# Side-chain replacements in a minibinder against a bacterial antitoxin domain

The surface this binder covers is built from helices, adjoining loops and the target's C-terminal tail, and it mixes aliphatic and aromatic side chains with polar and charged ones. It belongs to a bacterial antitoxin Xre/MbcA/ParS-like toxin-binding domain-containing protein.

Target sequence: MSIALKPNPLSDRSRVLSTAVVEAARRLGLGSTDLNAIIGTSQPSASRLLNGKYFIPEGSKTWELSAHFIRLYRSVSSLVGGNDELARSWLKSGNQAFDNRHPLEVVKRVDGLLHVCEYLDAHRARV

Starting binder: MEDINEYSREEKIELIKEWINIYEFLRKKYLRKKASGKDSEEELRKLKELVEQKGKKIKLAKEKL

Modelled complex:
């Protein structure tokens, strides 16, 4: 097996996950800077990802963070009834659950991303 | 997804506080959008229903404390 001079040919899972990341980022109004900070790639790679010119390698750290980012989007979207404007606003509003920080800034650290996802999961409990 | 009745009283109180946090966020957005008059009737109706849904959930949860 030879080593490629660029990323190895992508699996179907890489293409599916990358497409979901791009869609979530687009709906949340995130540019390459914010996306890079969340999923742990480079800013050029995040820009290429958003333009369909890069796909996240399966099994990478970026892949793992991206799975959590997709879960974040789905959870916030559910919270606000599928309204992307409200999802964006929620991410950019001070929240006392996070010491009045913006959830968007909290999720730029791995522990913060996981914490916000857990917070949102708690809102799914039934009465 | 868990049923709230499976939580201790202390856990229920913390969940309700977080649900109130979300409810207040949505309620404030609704009032601002209603006052501005820049949103369609359909958009306002959907947001009002969402706020009411969250409020009802909180009310029911408080009744089970």
């Amino acid at each position: 097996m030879s080593i490629a001079l660029k990323p190895n040919p992508l699996s179907d899972r890489s293409r599916v996950l990358s497409t979901a990341v791009v869609e979530a980022a687009r709906r949340l109004g995130l540019g390459s800077t914010d996306l890079n900070a969340i999923i742990g790639t480079s800013q050029p790679s995040a820009s290429r990802l958003l333009n369909g010119k890069y796909f996240i390698p399966e099994g990478s750290k970026t892949w793992e963070l991206s799975a959590h980012f997709i879960r974040l989007y789905r959870s916030v979207s559910s919270l606000v009834g599928g309204n992307d404007e409200l999802a964006r606003s929620w991410l950019k509003s001070g929240n006392q659950a996070f010491d009045n920080r913006h959830p968007l800034e909290v999720v730029k650290r791995v522990d913060g991303l996981l914490h916000v996802c857990e917070y949102l999961d708690a809102h799914r409990a039934r009465v | 997804m868990e049923d709230i009745n499976e939580y201790s009283r202390e856990e229920k109180i913390e969940l309700i506080k977080e649900w109130i946090n979300i409810y207040e966020f949505l309620r404030k957005k609704y009032l601002r959008k209603k006052a501005s008059g820049k949103d369609s009737e359909e958009e306002l109706r959907k947001l009002k229903e969402l706020v009411e849904q969250k409020g009802k959930k909180i009310k029911l949860a408080k009744e089970k404390l």

The binder has 65 residues and meets the target mainly through two helices and an N-terminal loop. Helix 1 lies against target residues including L86, W90, Y119 and H123, while helix 2 reaches the target's V80 and V127. The loop pairs its backbone with that of target R126. Throughout, any residue numbered above 65 is the target's.

All structures here are computed, and each effect on binding is estimated from the modelled interface, with nothing measured. Each step alters the best design so far, the incumbent, and is compared with it.

## Step 1: K64R

K64R is predicted to leave binding essentially unchanged. The lysine, near the end of helix 2, rests against target V127. Arginine keeps that contact and adds a hydrogen bond to the V127 backbone, without evident benefit. The starting design remains the incumbent.

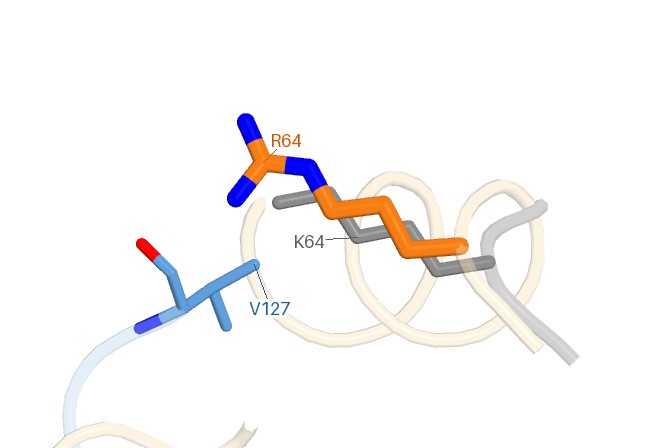
K64R beside target V127, with the old side chain in gray, the new one in orange and target residues in blue. Only one of the repeated predictions is pictured each time, with dashes for its possible hydrogen bonds; a bond that most other predictions lack is treated as absent in the text.

## Step 2: I22Y

The predicted effect of I22Y is strongly negative. From helix 1, isoleucine nestles against the target's L79, W90 and H123, whereas the tyrosine variant cannot be placed reliably on the target. One plausible reason is that this largely nonpolar patch offers little to repay the cost of stripping water from a hydroxyl group. Isoleucine stays.

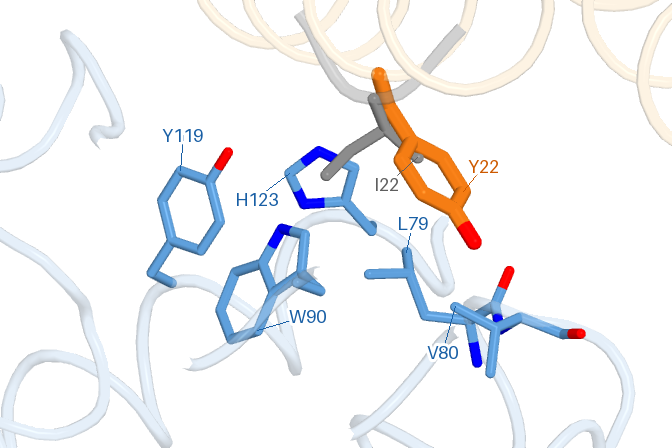
I22Y laid onto the incumbent's pose, with target L79, V80, W90, Y119 and H123.

## Step 3: M1S + E43Y

Together, M1S + E43Y are predicted to strengthen binding. The N-terminal methionine lies against target R124, A125 and R126, while serine only grazes A125. On helix 2, E43 has no steady partner, but tyrosine leans on target N83 and hydrogen-bonds to both N83 and E85. Elsewhere, binder K54 gains a hydrogen bond and packing with target H123, while binder E18 loses a hydrogen bond to H123 and I22 loses contact with W90.

Trading a carboxylate for a hydrogen-bond donor near the acidic E85 makes chemical sense, although this step cannot separate the two replacements. Both pass into the new incumbent.

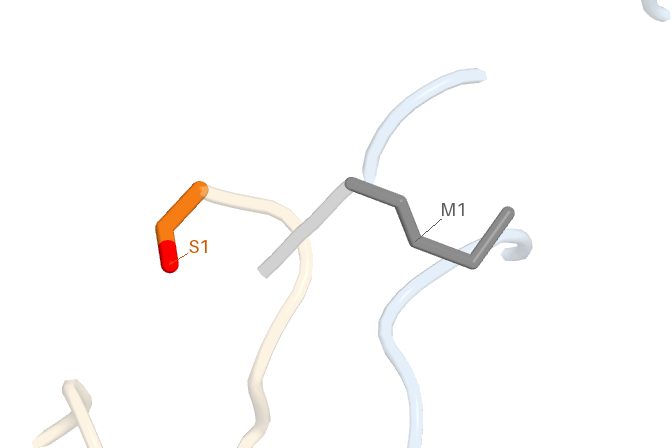
M1S, with the old binder laid onto the new pose and no target residue close enough to draw.

## Step 4: K33I

K33I is predicted to weaken binding sharply. This helix 1 lysine forms a salt bridge with target E85, whereas the shorter, uncharged isoleucine merely brushes L86. Two hydrogen bonds also disappear, from binder Y43 to E85 and from binder K54 to the target's L79 backbone. The charge pair appears to help seat the binder, and K33 is retained.

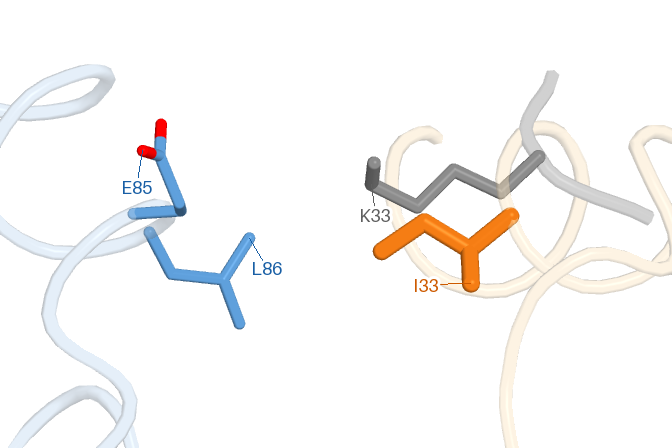
K33I with target E85 and L86.

## Step 5: I4V

For I4V, the predicted effect is negative. Either residue in this N-terminal loop position makes a backbone hydrogen bond with target R126 and touches R126 and V127. The only contact lost lies elsewhere, where binder Y43 stops packing against target N83. Valine, one carbon smaller, may fill the space less well, but the local contacts do not explain the result. The incumbent stands.

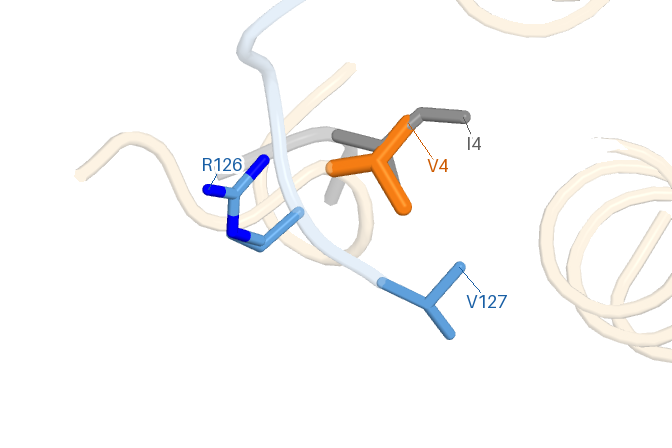
I4V with target R126 and V127.

## Step 6: N21I + I22T

N21I + I22T has a large negative predicted effect. In the incumbent's helix 1, N21 hydrogen-bonds to target N95 and Y119, and I22 sits against L79, Y119 and H123. The variant has no dependable pose. Removing a polar partner and putting a small polar residue in a nonpolar patch could each do harm, so the blame cannot be assigned. Neither replacement is kept.

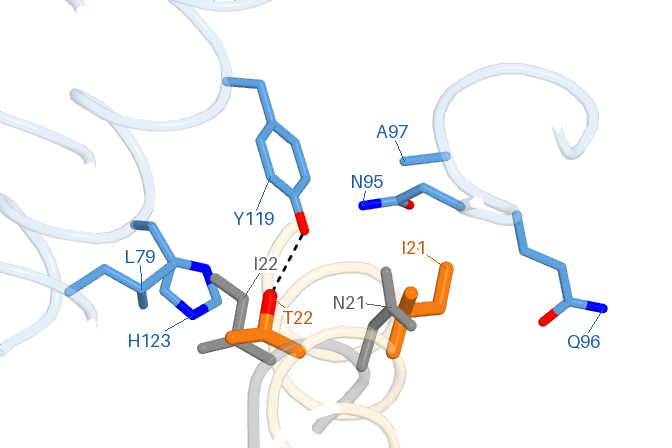
N21I + I22T with target L79, N95, Q96, A97, Y119 and H123.

## Step 7: N21L

On its own, N21L is predicted to weaken binding greatly, and the binder's placement again becomes uncertain. Leucine is close to asparagine in size and shape but lacks the amide that bonds to target N95 and Y119. That comparison suggests the hydrogen bonds are what matter here. N21 stays.

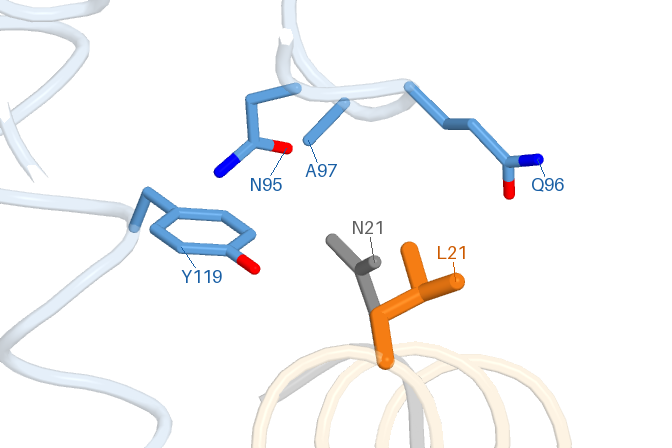
N21L with target N95, Q96, A97 and Y119.

## Step 8: L60Y

The predicted effect of L60Y is negative. Leucine and tyrosine both reach target V127 from helix 2. With tyrosine, however, binder K64 loses contact with V127, and K54 loses its hydrogen bond and packing with target H123. The larger ring may shift how the helix sits. The incumbent keeps leucine.

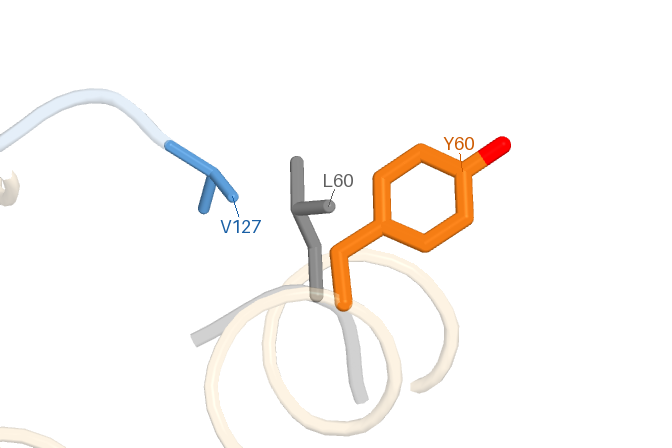
L60Y with target V127.

## Step 9: K54M

K54M is predicted to weaken binding severely. The helix 2 lysine lies against target H123 and hydrogen-bonds to both H123 and the L79 backbone. With methionine, no trustworthy arrangement of the complex emerges. Methionine offers a similar flexible chain without the amino group, which points to the polar tip as the important part. K54 is retained.

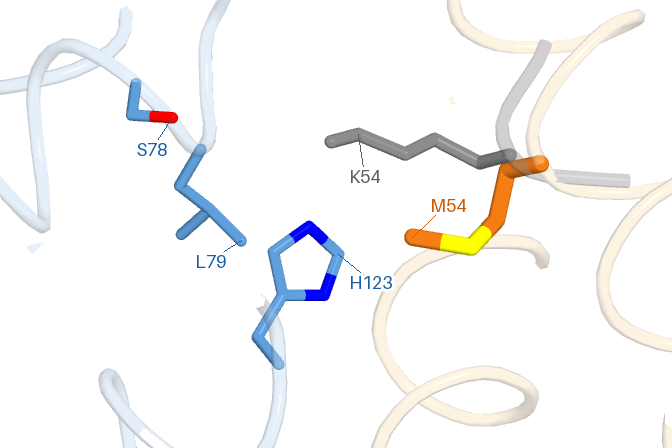
K54M laid onto the incumbent's pose, with target S78, L79 and H123.

## Step 10: S1A

With S1A, the predicted effect is neutral. Serine only skims target A125, and alanine makes no consistent contact, so there seems little to lose at this end of the binder. Serine stays.

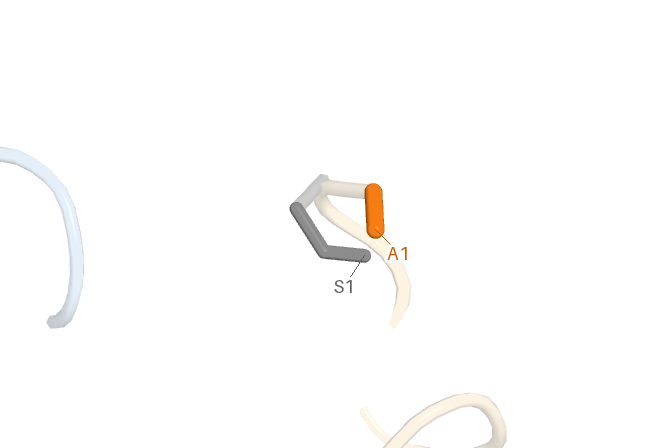
S1A, with no target residue near enough to be shown.

## Step 11: N21L + L50I

The pair N21L + L50I has a strongly negative predicted effect. The incumbent bonds to target N95 and Y119 through N21 and touches V80 through L50 on helix 2, but the variant cannot be positioned with confidence. N21L alone behaves this way in step 7, so the result says little about isoleucine at position 50. Both replacements are dropped.

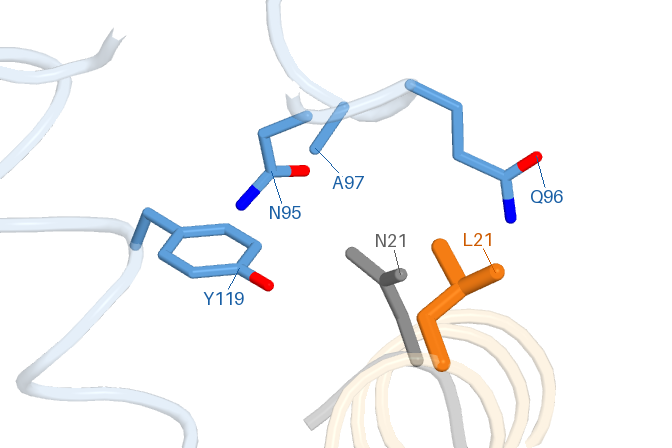
N21L from the paired variant, laid onto the incumbent's pose, with target N95, Q96, A97 and Y119.

## Step 12: K29F

K29F is predicted to strengthen binding greatly. The helix 1 lysine touches target L86 and hydrogen-bonds to S89. Phenylalanine gives up that bond and spreads its ring across E85, L86 and S89, while binder F25, L26 and L47 all gain contact with L86.

The likely benefit is a nonpolar cluster that shields this target leucine from water. Compare step 4: lysines just one helical turn apart can respond in opposite ways to a hydrophobic replacement. K29F joins the incumbent.

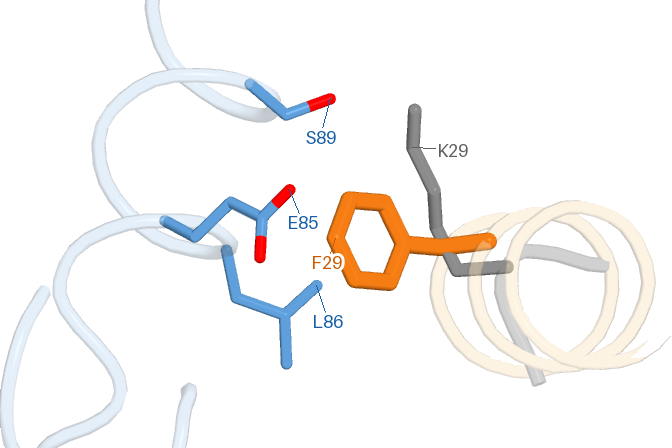
K29F with target E85, L86 and S89.

## Step 13: I4L

I4L makes no appreciable difference to predicted binding. Leucine keeps the backbone hydrogen bond to target R126 and the contact with V127, although it no longer packs against R126. Taken with the valine result, this hints that side-chain volume matters more here than branching. The incumbent keeps I4.

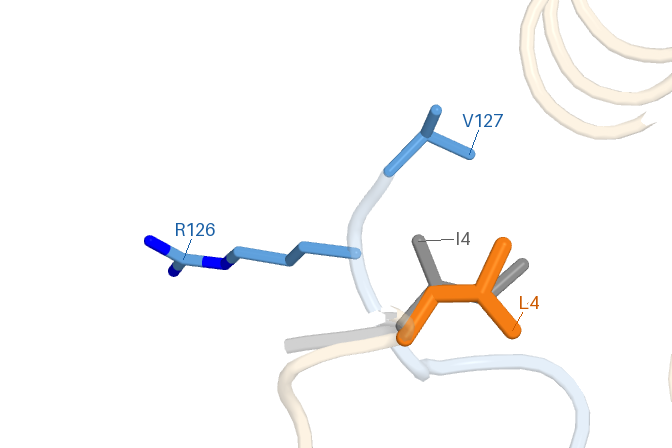
I4L with target R126 and V127.

## Step 14: I22F

The predicted effect of I22F is positive. Isoleucine contacts target L79, Y119 and H123, and phenylalanine exchanges Y119 for V80 and W90. Nearby, binder N21 gains packing against Y119, as does K54 against L79. Binder L47 and A61 lose their contacts with L86 and V127, respectively.

The ring seems to fill the nonpolar patch more completely. Since tyrosine differs only by a hydroxyl, that group is the likely trouble in step 2, though the surrounding design has changed since then. I22F is carried forward.

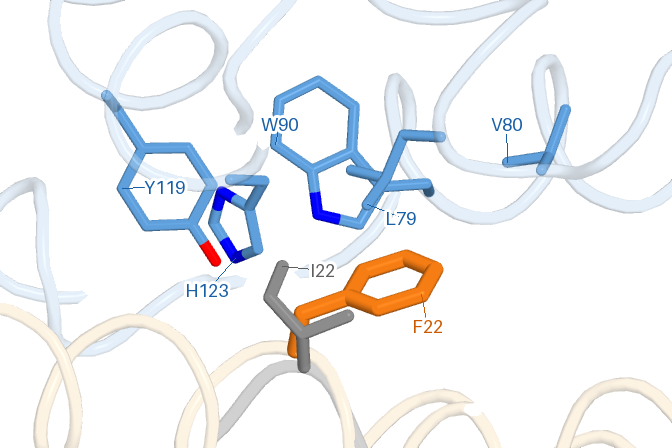
I22F with target L79, V80, W90, Y119 and H123.

## Step 15: W19T + L50Y

W19T + L50Y is predicted to weaken binding by a wide margin. The helix 1 tryptophan spans target H123, A125 and V127 and hydrogen-bonds to the A122 backbone, whereas threonine scarcely reaches H123 and V127. At binder position 50, packing against V80 gives way to a hydrogen bond with the L79 backbone.

Binder E2 and I4 also lose their backbone pairing with target R126, and new contacts from R32 to S89 and K33 to E85 do not compensate. Tryptophan may hold the target's tail in place for that pairing, but L50Y could share the blame. The incumbent is unchanged.

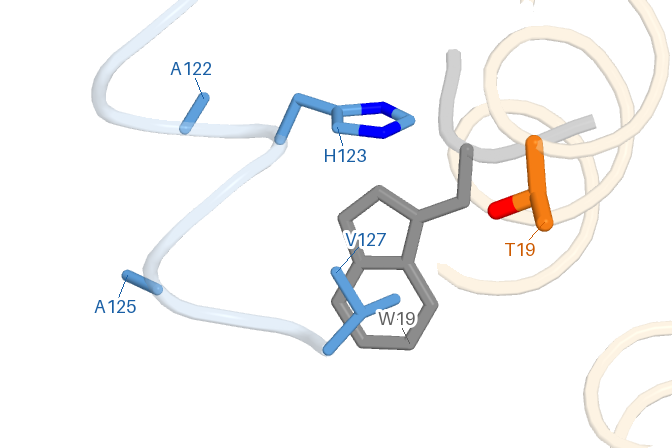
W19T with target A122, H123, A125 and V127.

## Step 16: F25M

For F25M, the predicted effect is large and negative. From helix 1, phenylalanine covers target L86, S89, W90 and S93, and methionine keeps only L86 and W90. Binder N21 also loses both hydrogen bonds and its packing against Y119, although A61 regains contact with V127. The flat, rigid ring may both cover the surface and help position its polar neighbour. F25 stays.

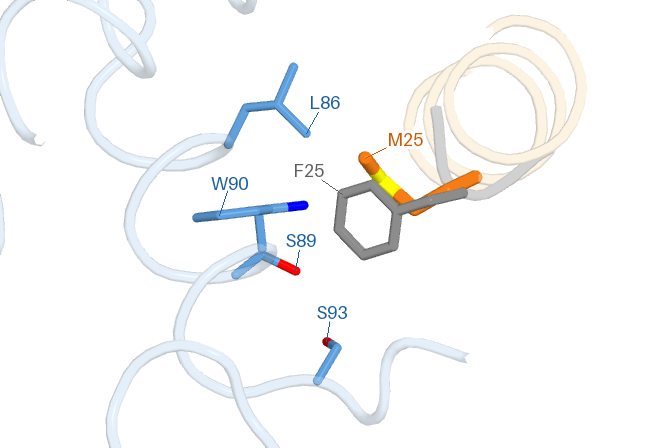
F25M with target L86, S89, W90 and S93.

## The resulting design

The best design in the series carries M1S + I22F + K29F + E43Y and is predicted to bind far more strongly than the starting binder.

Final sequence: SEDINEYSREEKIELIKEWINFYEFLRKFYLRKKASGKDSEEYLRKLKELVEQKGKKIKLAKEKL

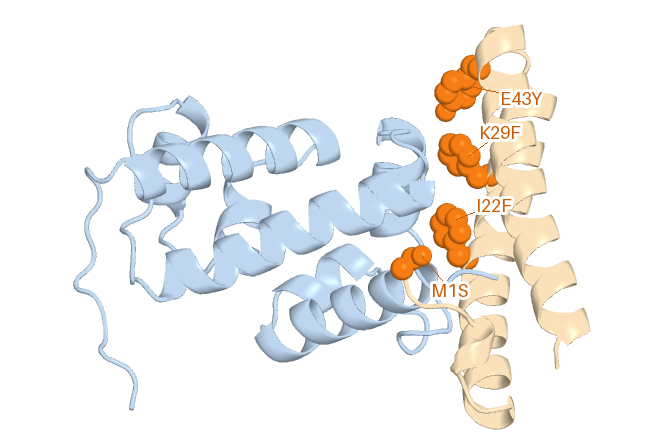
The whole final complex, with the target in pale blue, the binder in pale orange and side chains that differ from the start as orange spheres.

## What this target wants from a binder

The predictions favor an aromatic face on binder helix 1: F22 against target L79, V80, W90 and H123, with F25 and F29 around L86 and S89. W19 probably extends this face to the target's tail, though it is only replaced as part of a pair.

Around that face, they favor specific polar partners on the binder: an amide at position 21 for target N95 and Y119, a positive charge at 33 for E85, and lysine at 54 for the L79 backbone. Y43 appears to suit N83 and E85, but its contribution is not isolated. Beside the tail, isoleucine or leucine suits position 4 and leucine suits 60, while positions 1 and 64 tolerate conservative replacements.

The predictions argue against hydrophobic replacements at binder positions 21, 33 and 54, a hydroxyl at 22, loss of the ring at 25, a smaller side chain at 4 and a bulky tyrosine at 60.